The target was a Nudix hydrolase domain-containing protein from Bacteria candidate phyla.

Target sequence: MTVDELVTLTRKRLDVRQRRVVPMGVLVQAAVLIPIVDRGAPYLVFAKRTDRVGHHKGQISFPGGVVDPSDASFLEAALRECEEEIGLPRRAVEPLGVLDDTETVATQFVITPFVGLVREPVAWRPDGGEIERVIEVPWSALTDPGAFRVEMWERDGVRRPVYFYDYQGETVWGATARILKGYLDLITAPTE

Starting minibinder sequence: DEEDEYDYYLEKFSERFWLLASLLRRFRRSKDRGDGDNDALRKRDFRILQNFLVFRLEFLLKFR

Predicted structure:
Amino acid sequence: MTVDELVTLTRKRLDVRQRRVVPMGVLVQAAVLIPIVDRGAPYLVFAKRTDRVGHHKGQISFPGGVVDPSDASFLEAALRECEEEIGLPRRAVEPLGVLDDTETVATQFVITPFVGLVREPVAWRPDGGEIERVIEVPWSALTDPGAFRVEMWERDGVRRPVYFYDYQGETVWGATARILKGYLDLITAPTE
Amino acid sequence: DEEDEYDYYLEKFSERFWLLASLLRRFRRSKDRGDGDNDALRKRDFRILQNFLVFRLEFLLKFR
């Protein structure tokens, strides 16, 4: 899988589908960016959040945040948050499309994920107060079956799958893994 | 069982921490732009911050 192939598939498959939109109601709206970088192969960019509680590893998530009333769109919210969190200039991002909305399990907010190609070299500038470091993960590592596992979790008699992606001692899980799995499945699904 | 309950609270905590961090950034931006008259938005943000503080206390008391 080359960056050009991934970009082409992303545009094609997001252009022709009707994405799942969660009605907002009383939910807090958030947006994230899935940045693609070219390192001779496609890499996805994550942020490892600073562990402020001191009792578990910092969470790995896509850059993003809550939509601000001053944002002209959810895409602009994702780009603004990405620039603030990891120093990715919005001008460096070519938007490719938008994925299905993802509801969080325990907290009442909705995440709208966007996919974007980083078109120029960028030196990451993690926000040291909230972001410990930026993590680049190769597409090939995320599509390796050995990286992926599912656990069935139960609460109040309801069982649900929880997805995990492991890479070099780091783990992506929860809402971020659901978003990631949705994108990986979109690209790896048979076309016909 | 207690493992499933702990896993659920851990997921809930991680979601709320992400949300809290983002809301604090939004709060600071609102203050910097001088639009402190946006009372409905500030009240919603305040309620979310209060819920996070309550949840953090519950988590620390339950899994200490």
């Amino acid at each position: 899988m080359t960056v050009d192939e991934l970009v082409t598939l992303t545009r094609k498959r997001l252009d022709v589908r009707q994405r799942r939109v969660v009605p907002m109601g009383v939910l807090v709206q958030a947006a994230v960016l899935i940045p693609i970088v070219d390192r001779g192969a496609p890499y996805l960019v994550f942020a490892k959040r600073t562990d402020r509680v001191g009792h578990h590893k910092g969470q790995i998530s896509f850059p993003g945040g809550v939509v601000d009333p001053s944002d002209a769109s959810f895409l602009e919210a994702a780009l603004r948050e990405c620039e603030e969190e990891i120093g990715l200039p919005r001008r460096a991002v070519e938007p490719l499309g938008v994925l299905d909305d993802t509801e969080t399990v325990a907290t009442q907010f909705v995440i709208t994920p966007f996919v974007g190609l980083v078109r120029e070299p960028v030196a990451w500038r993690p926000d040291g107060g909230e972001i410990e470091r930026v993590i680049e993960v190769p597409w090939s590592a995320l599509t390796d079956p050995g990286a992926f596992r599912v656990e069935m979790w139960e609460r109040d008699g309801v069982r649900r799958p929880v997805y995990f992606y492991d890479y070099q001692g780091e783990t992506v899980w929860g809402a971020t893994a659901r978003i990631l799995k949705g994108y990986l499945d979109l690209i790896t699904a048979p076309t016909e | 069982d207690e493992e499933d309950e702990y896993d659920y609270y851990l997921e809930k905590f991680s979601e709320r921490f992400w949300l809290l961090a983002s809301l604090l950034r939004r709060f600071r931006r609102s203050k910097d732009r001088g639009d402190g008259d946006n009372d409905a938005l500030r009240k919603r943000d305040f309620r979310i911050l209060q819920n996070f503080l309550v949840f953090r206390l519950e988590f620390l008391l339950k899994f200490r």

All structures were generated by modelling, and all effects on binding were predicted from them rather than measured.

## Design 1: D7I+R44M

D7I+R44M scored about level with the starting binder, which remained the template, the best design so far. The mutations replaced charged residues in binder helices 1 and 2, respectively, with hydrophobic ones. Neither binder could be placed reliably on the target, so contacts could not be compared.

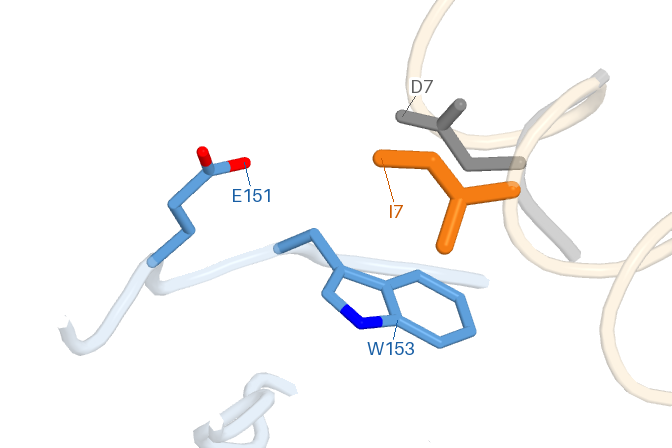
D7I is shown with target E151 and W153, with the old side chain in gray, the new one in orange and target residues in blue. These views use one predicted model apiece and draw its polar contacts as dashes; the discussion ignores those that don't recur across predictions.

## Design 2: R26Q

R26Q left predicted binding essentially unchanged and was not kept. Removing this positive charge from helix 1 did not resolve how the binder sat on the target.

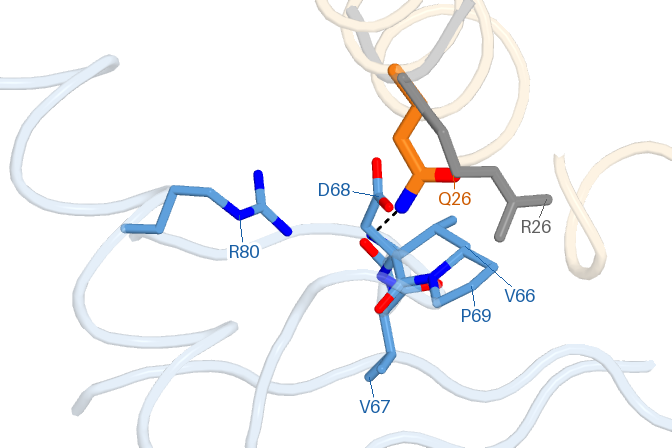
R26Q is shown with target V66, V67, D68, P69 and R80.

## Design 3: D7N+W18P

D7N+W18P, both in helix 1, underperformed the template in silico. Proline removed a large aromatic side chain and can disrupt a helix, but with the binding mode still uncertain, no contact explained the decline.

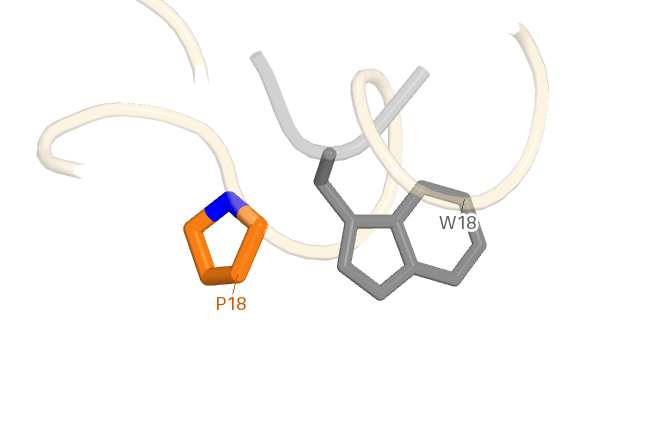
W18P is shown with the old binder laid onto the new pose and no target residue close enough to draw.

## Design 4: F13L+W18P

F13L+W18P was predicted to bind more weakly than the template. Helix 1 lost two aromatic residues, and its placement stayed unresolved. W18P was common to this decline and the previous one, although neither design isolated it.

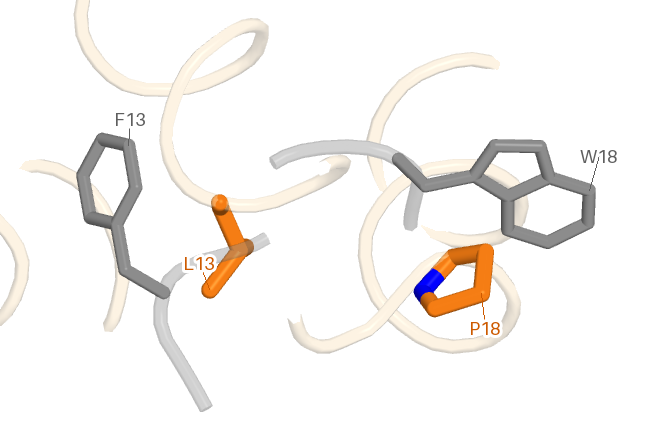
W18P and F13L are shown with the old binder laid onto the new pose and no target residue in range.

## Design 5: D7Y

D7Y was expected neither to help nor to hurt, and the template was retained. An aromatic side chain at this helix 1 position, like isoleucine and asparagine before it, gave no well-defined complex.

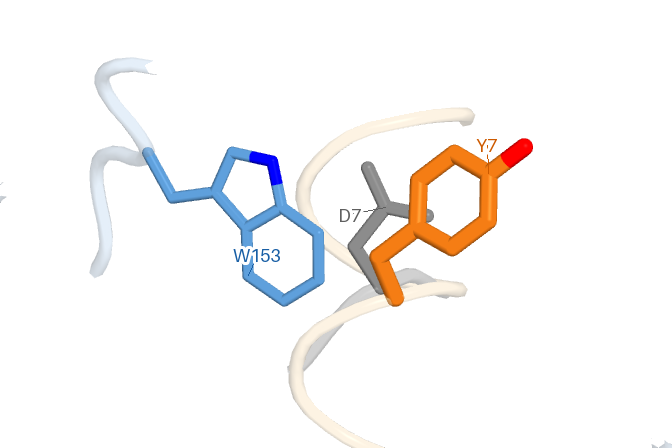
D7Y is shown with target W153.

## Design 6: L41Q

L41Q scored above the starting binder and became the template. The binder now had a defined position, with Q41 of helix 2 resting against target P69. Exchanging leucine for a polar amide may have favored this arrangement, though that contact alone did not explain why the whole binder settled.

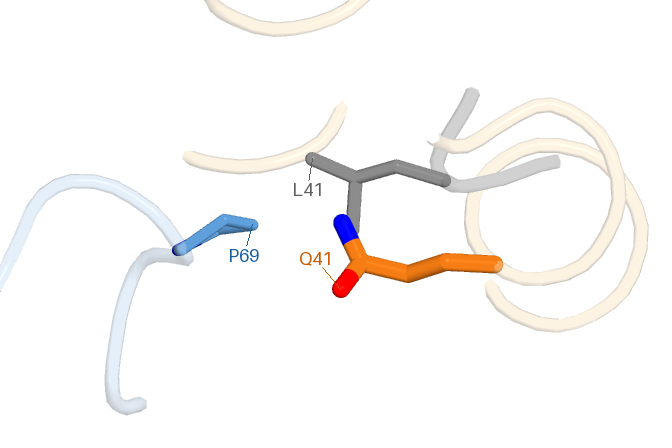
L41Q is shown with target P69.

## Design 7: R16E+W18P

R16E+W18P was predicted to bind more tightly, and both helix 1 mutations were carried forward with L41Q. Binder R16 had contacted target A106, whereas E16 hydrogen-bonded to target T104 and lay against T104 and F109. Binder W18 had touched target V32, R49 and S61, of which P18 kept only R49. Farther along the helix, binder R25 and R29 gained contacts with target E84 and D68, respectively.

A carboxylate suits a threonine hydroxyl, and a smaller residue 18 may have let the arginines approach the acidic target residues. Neither mutation could be credited alone. Because W18P had also appeared in two designs that scored lower, any benefit from it probably depended on the surrounding sequence.

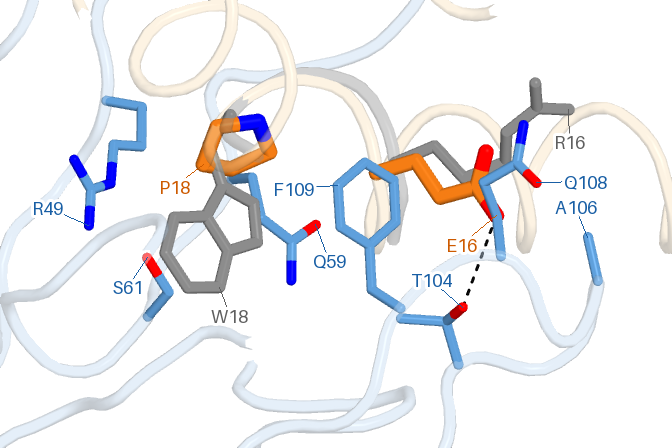
W18P and R16E are shown with target R49, S61, T104, A106 and F109.

## Design 8: S14K+E16L

S14K+E16L scored far below the template. In helix 1, K14 kept the serine's contact with target W173, reached H56 and Q59, and hydrogen-bonded to the K57 backbone. Binder L16 still met target T104 and F109 but could not form the hydrogen bond to T104. Binder R25, R29 and R44 also lost their packing against target E84, D68 and V26, respectively, suggesting that the local gains came with a poorer fit elsewhere.

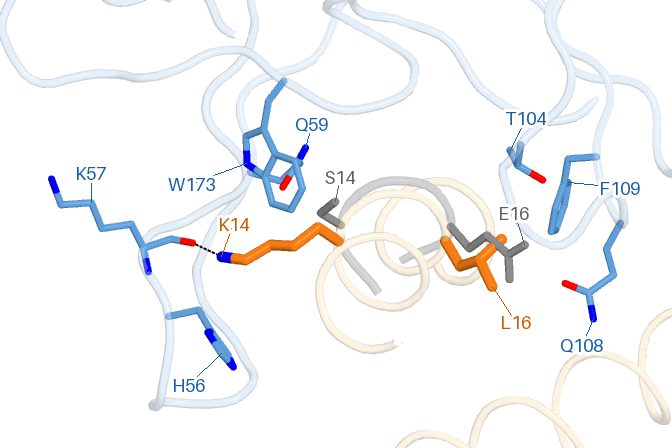
E16L and S14K are shown with target H56, K57, Q59, T104, F109 and W173.

## Design 9: E15W+R26V

E15W+R26V was expected to be a much weaker binder, and it no longer had a reliable placement. In the template's helix 1, E15 formed a salt bridge with target R178 and hydrogen bonds to the backbone of V105 and A175. Binder R26 lay along target V66 and D68 and hydrogen-bonded to the V67 backbone. Tryptophan and valine could not reproduce this polar network, so one or both original residues probably anchored the helix.

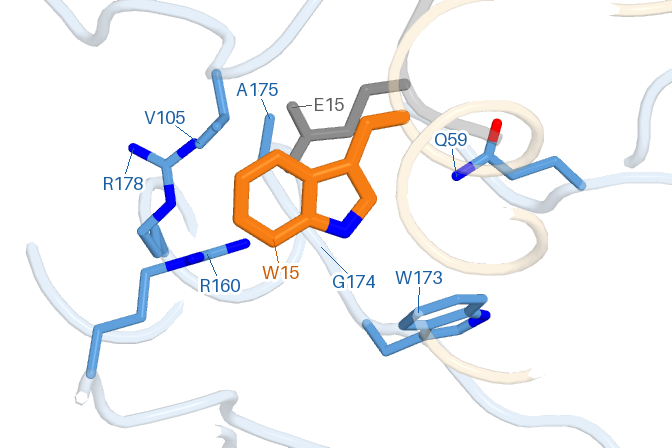
E15W is shown with target V105, W173, G174, A175 and R178.

## Design 10: R29G+Q41S

R29G+Q41S underperformed the template by a wide margin in silico. Neither new residue held a steady contact, so the salt bridge from helix 1 to target D68 and the helix 2 contact with target P69 both disappeared. Binder R25 lost its packing against target E84, and binder R44 exchanged a hydrogen bond to the target V26 backbone for contact with V28. Any relief of repulsion between binder R29 and target R80 was apparently outweighed, and glycine may also have loosened the helix.

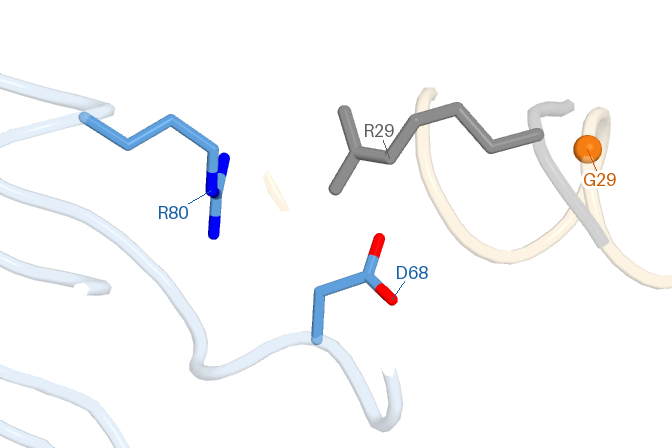
R29G is shown with target D68 and R80.

## Design 11: L23F+R29L

L23F+R29L was predicted to bind much more weakly. In helix 1, the bulkier F23 only grazed target V66, where L23 had fitted closely, and L29 lost the salt bridge to target D68. Binder L20 and R25 lost packing against target F109 and E84, and new contacts with target V26, V28 and Q108 did not compensate. Since leucine favors helices, the missing charge pair was a more plausible common factor with R29G than flexibility, though both designs carried a second mutation.

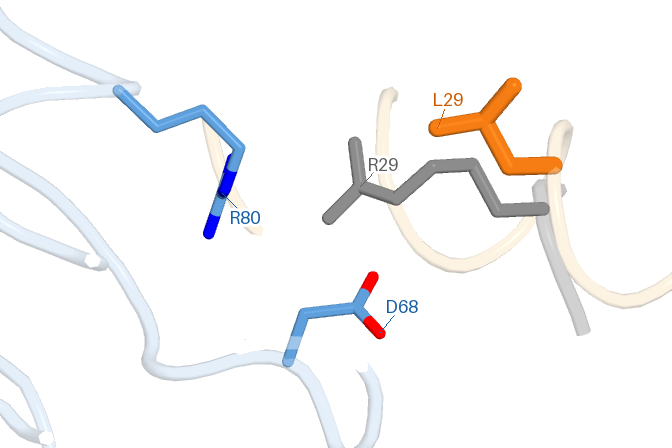
R29L is shown with target D68 and R80.

## Design 12: L10A+R44N

L10A+R44N scored about the same as the template and was not adopted. L10 in helix 1 had contacted target H56 and W173, while alanine only brushed W173. In helix 2, N44 lost the hydrogen bond to the target V26 backbone and made only marginal contact with V26 and V28. Binder F17 also parted from target R52. These interactions therefore appeared to contribute little.

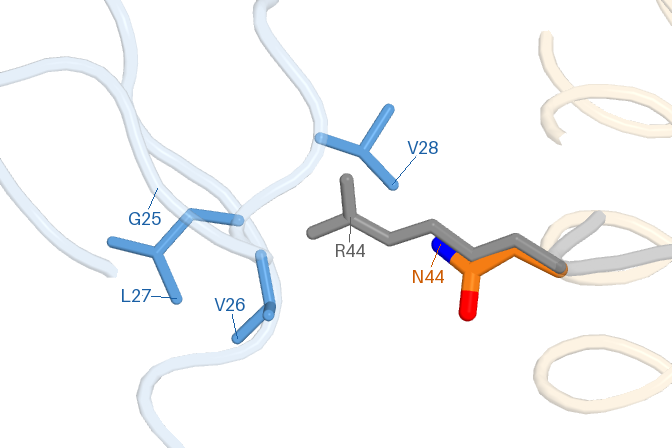
R44N is shown with target G25, V26, L27 and V28.

## Design 13: E15I+P18L

E15I+P18L, both in helix 1, was expected to hurt binding severely. I15 still touched target T104 and A175 but lost the backbone hydrogen bonds and the R178 salt bridge. Binder E11 also lost its salt bridges to target R160 and R178. New contacts from binder L18 to target G64 and from binder E16 to target T107 did not make up for this. The result again pointed to the E15 carboxylate, without excluding a cost from the larger residue 18.

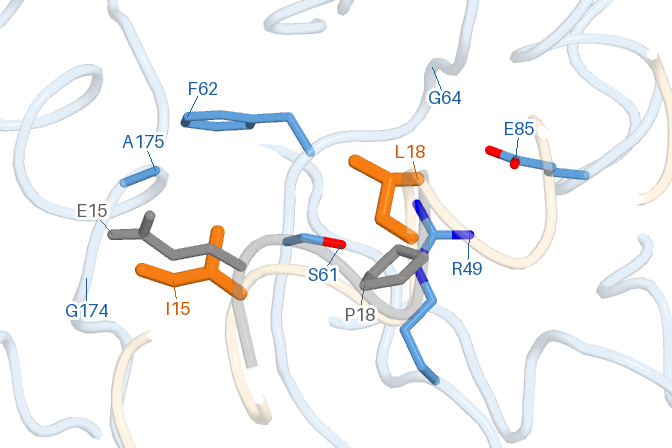
E15I and P18L are shown with target R49, G64, G174 and A175.

## Design 14: Y8F+L19V

Y8F+L19V scored below the template. In helix 1, F8 kept the contact with target R155 and added V105. Binder L19 had reached target G65, F109 and I111, but the shorter valine met only F109. Binder E16 lost its hold on target T104, and binder S22 its packing against target V66. Poorer filling of the hydrophobic patch around residue 19 was a likely cause, though not an isolated one.

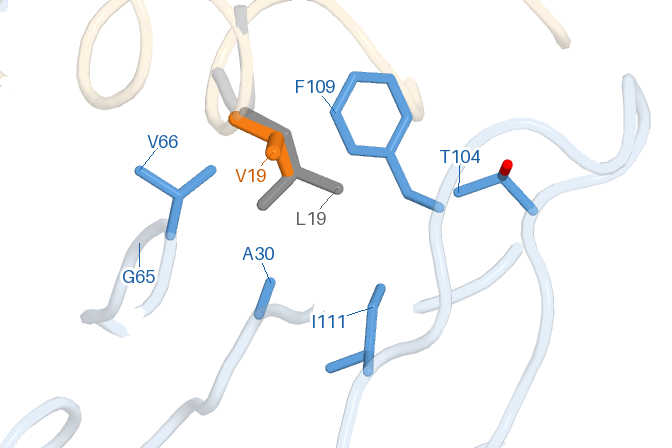
L19V is shown with target A30, G65, F109 and I111.

## Design 15: D7N+E11Q

D7N+E11Q outperformed the template in silico and replaced it. Both mutations turned helix 1 acids into amides, and N7 kept the contact with target W153. Q11 stayed against target V105 and W173 but lost W153 and the salt bridges to R160 and R178. The contacts thus did not explain the gain, although they suggested that those salt bridges were dispensable.

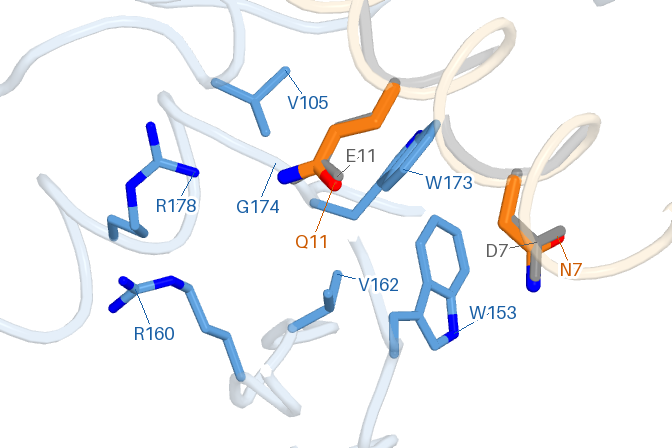
E11Q and D7N are shown with target V105, W153, R160, W173 and R178.

## Design 16: L23T+F59L

L23T+F59L was expected to be a weaker binder than the new template. In helix 1, close contact with target V66 gave way to glancing contacts with V66 and F109. In helix 2, L59 did not maintain the phenylalanine's contact with target H55, and binder L10 also lost target H56. The smaller side chains probably covered these surfaces less well.

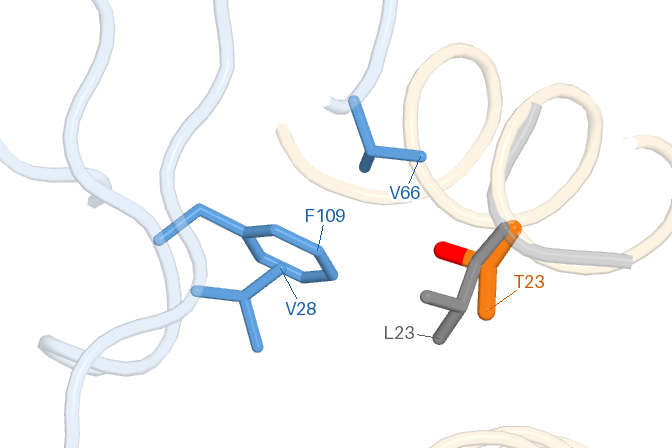
L23T is shown with target V28, V66 and F109.

## Design 17: D39K

D39K made no appreciable difference to predicted binding and was not kept. Neither side chain at this helix 2 position engaged the target consistently, which fitted its tolerance of a charge reversal.

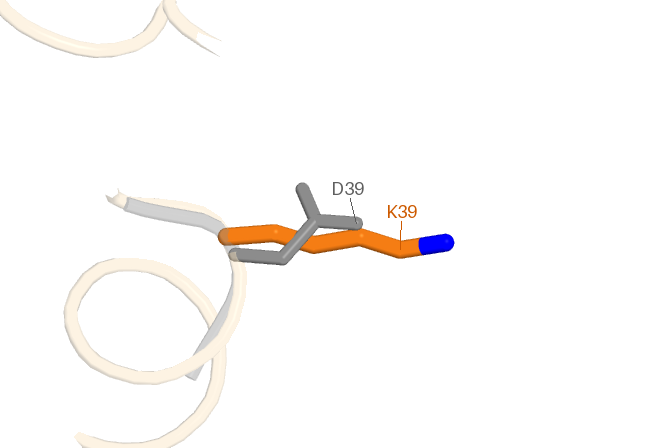
D39K is shown with no target residue close enough to draw.

## Best design

Design 15 was the best overall, carrying D7N+E11Q+R16E+W18P+L41Q. It scored far above the starting binder, and its interface was predicted with confidence.

Final sequence: DEEDEYNYYLQKFSEEFPLLASLLRRFRRSKDRGDGDNDAQRKRDFRILQNFLVFRLEFLLKFR

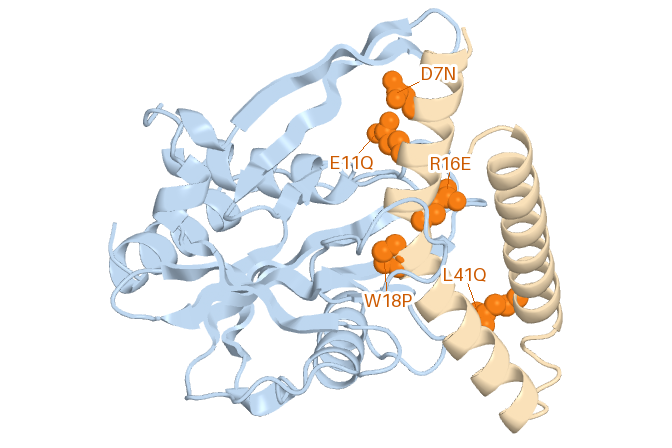
The final complex is shown with the target in pale blue, the binder in pale orange and side chains that differ from the start as orange spheres.

## What the target favors in a binder

The predictions favored an interface carried mainly by binder helix 1. At position 15, they favored a glutamate that paired with target R178 and the backbone of V105 and A175. Leucines at 19 and 23 suited the hydrophobic surface formed by target A30, V66, F109 and I111. Arginines matched the acidic regions, with binder R25 bridging to target E81, E84, E85 and E130, binder R29 and R33 pairing with target D68, and binder R26 holding the target V67 backbone.

Glutamine at binder position 41, beside target P69, was the only mutation predicted to help on its own. Glutamate at 16 with proline at 18, and neutral amides at 7 and 11, were favored as pairs. Binder F59 added a contact with target H55, whereas positions 10, 39 and 44 tolerated the changes tested.

The predictions argued against hydrophobic replacements for binder E15, removal of R26 or R29, shortening of L19, a bulkier or smaller polar residue at 23, and S14K+E16L. Each of these cautions came from paired mutations, so the best supported were those that recurred, at positions 15, 23 and 29.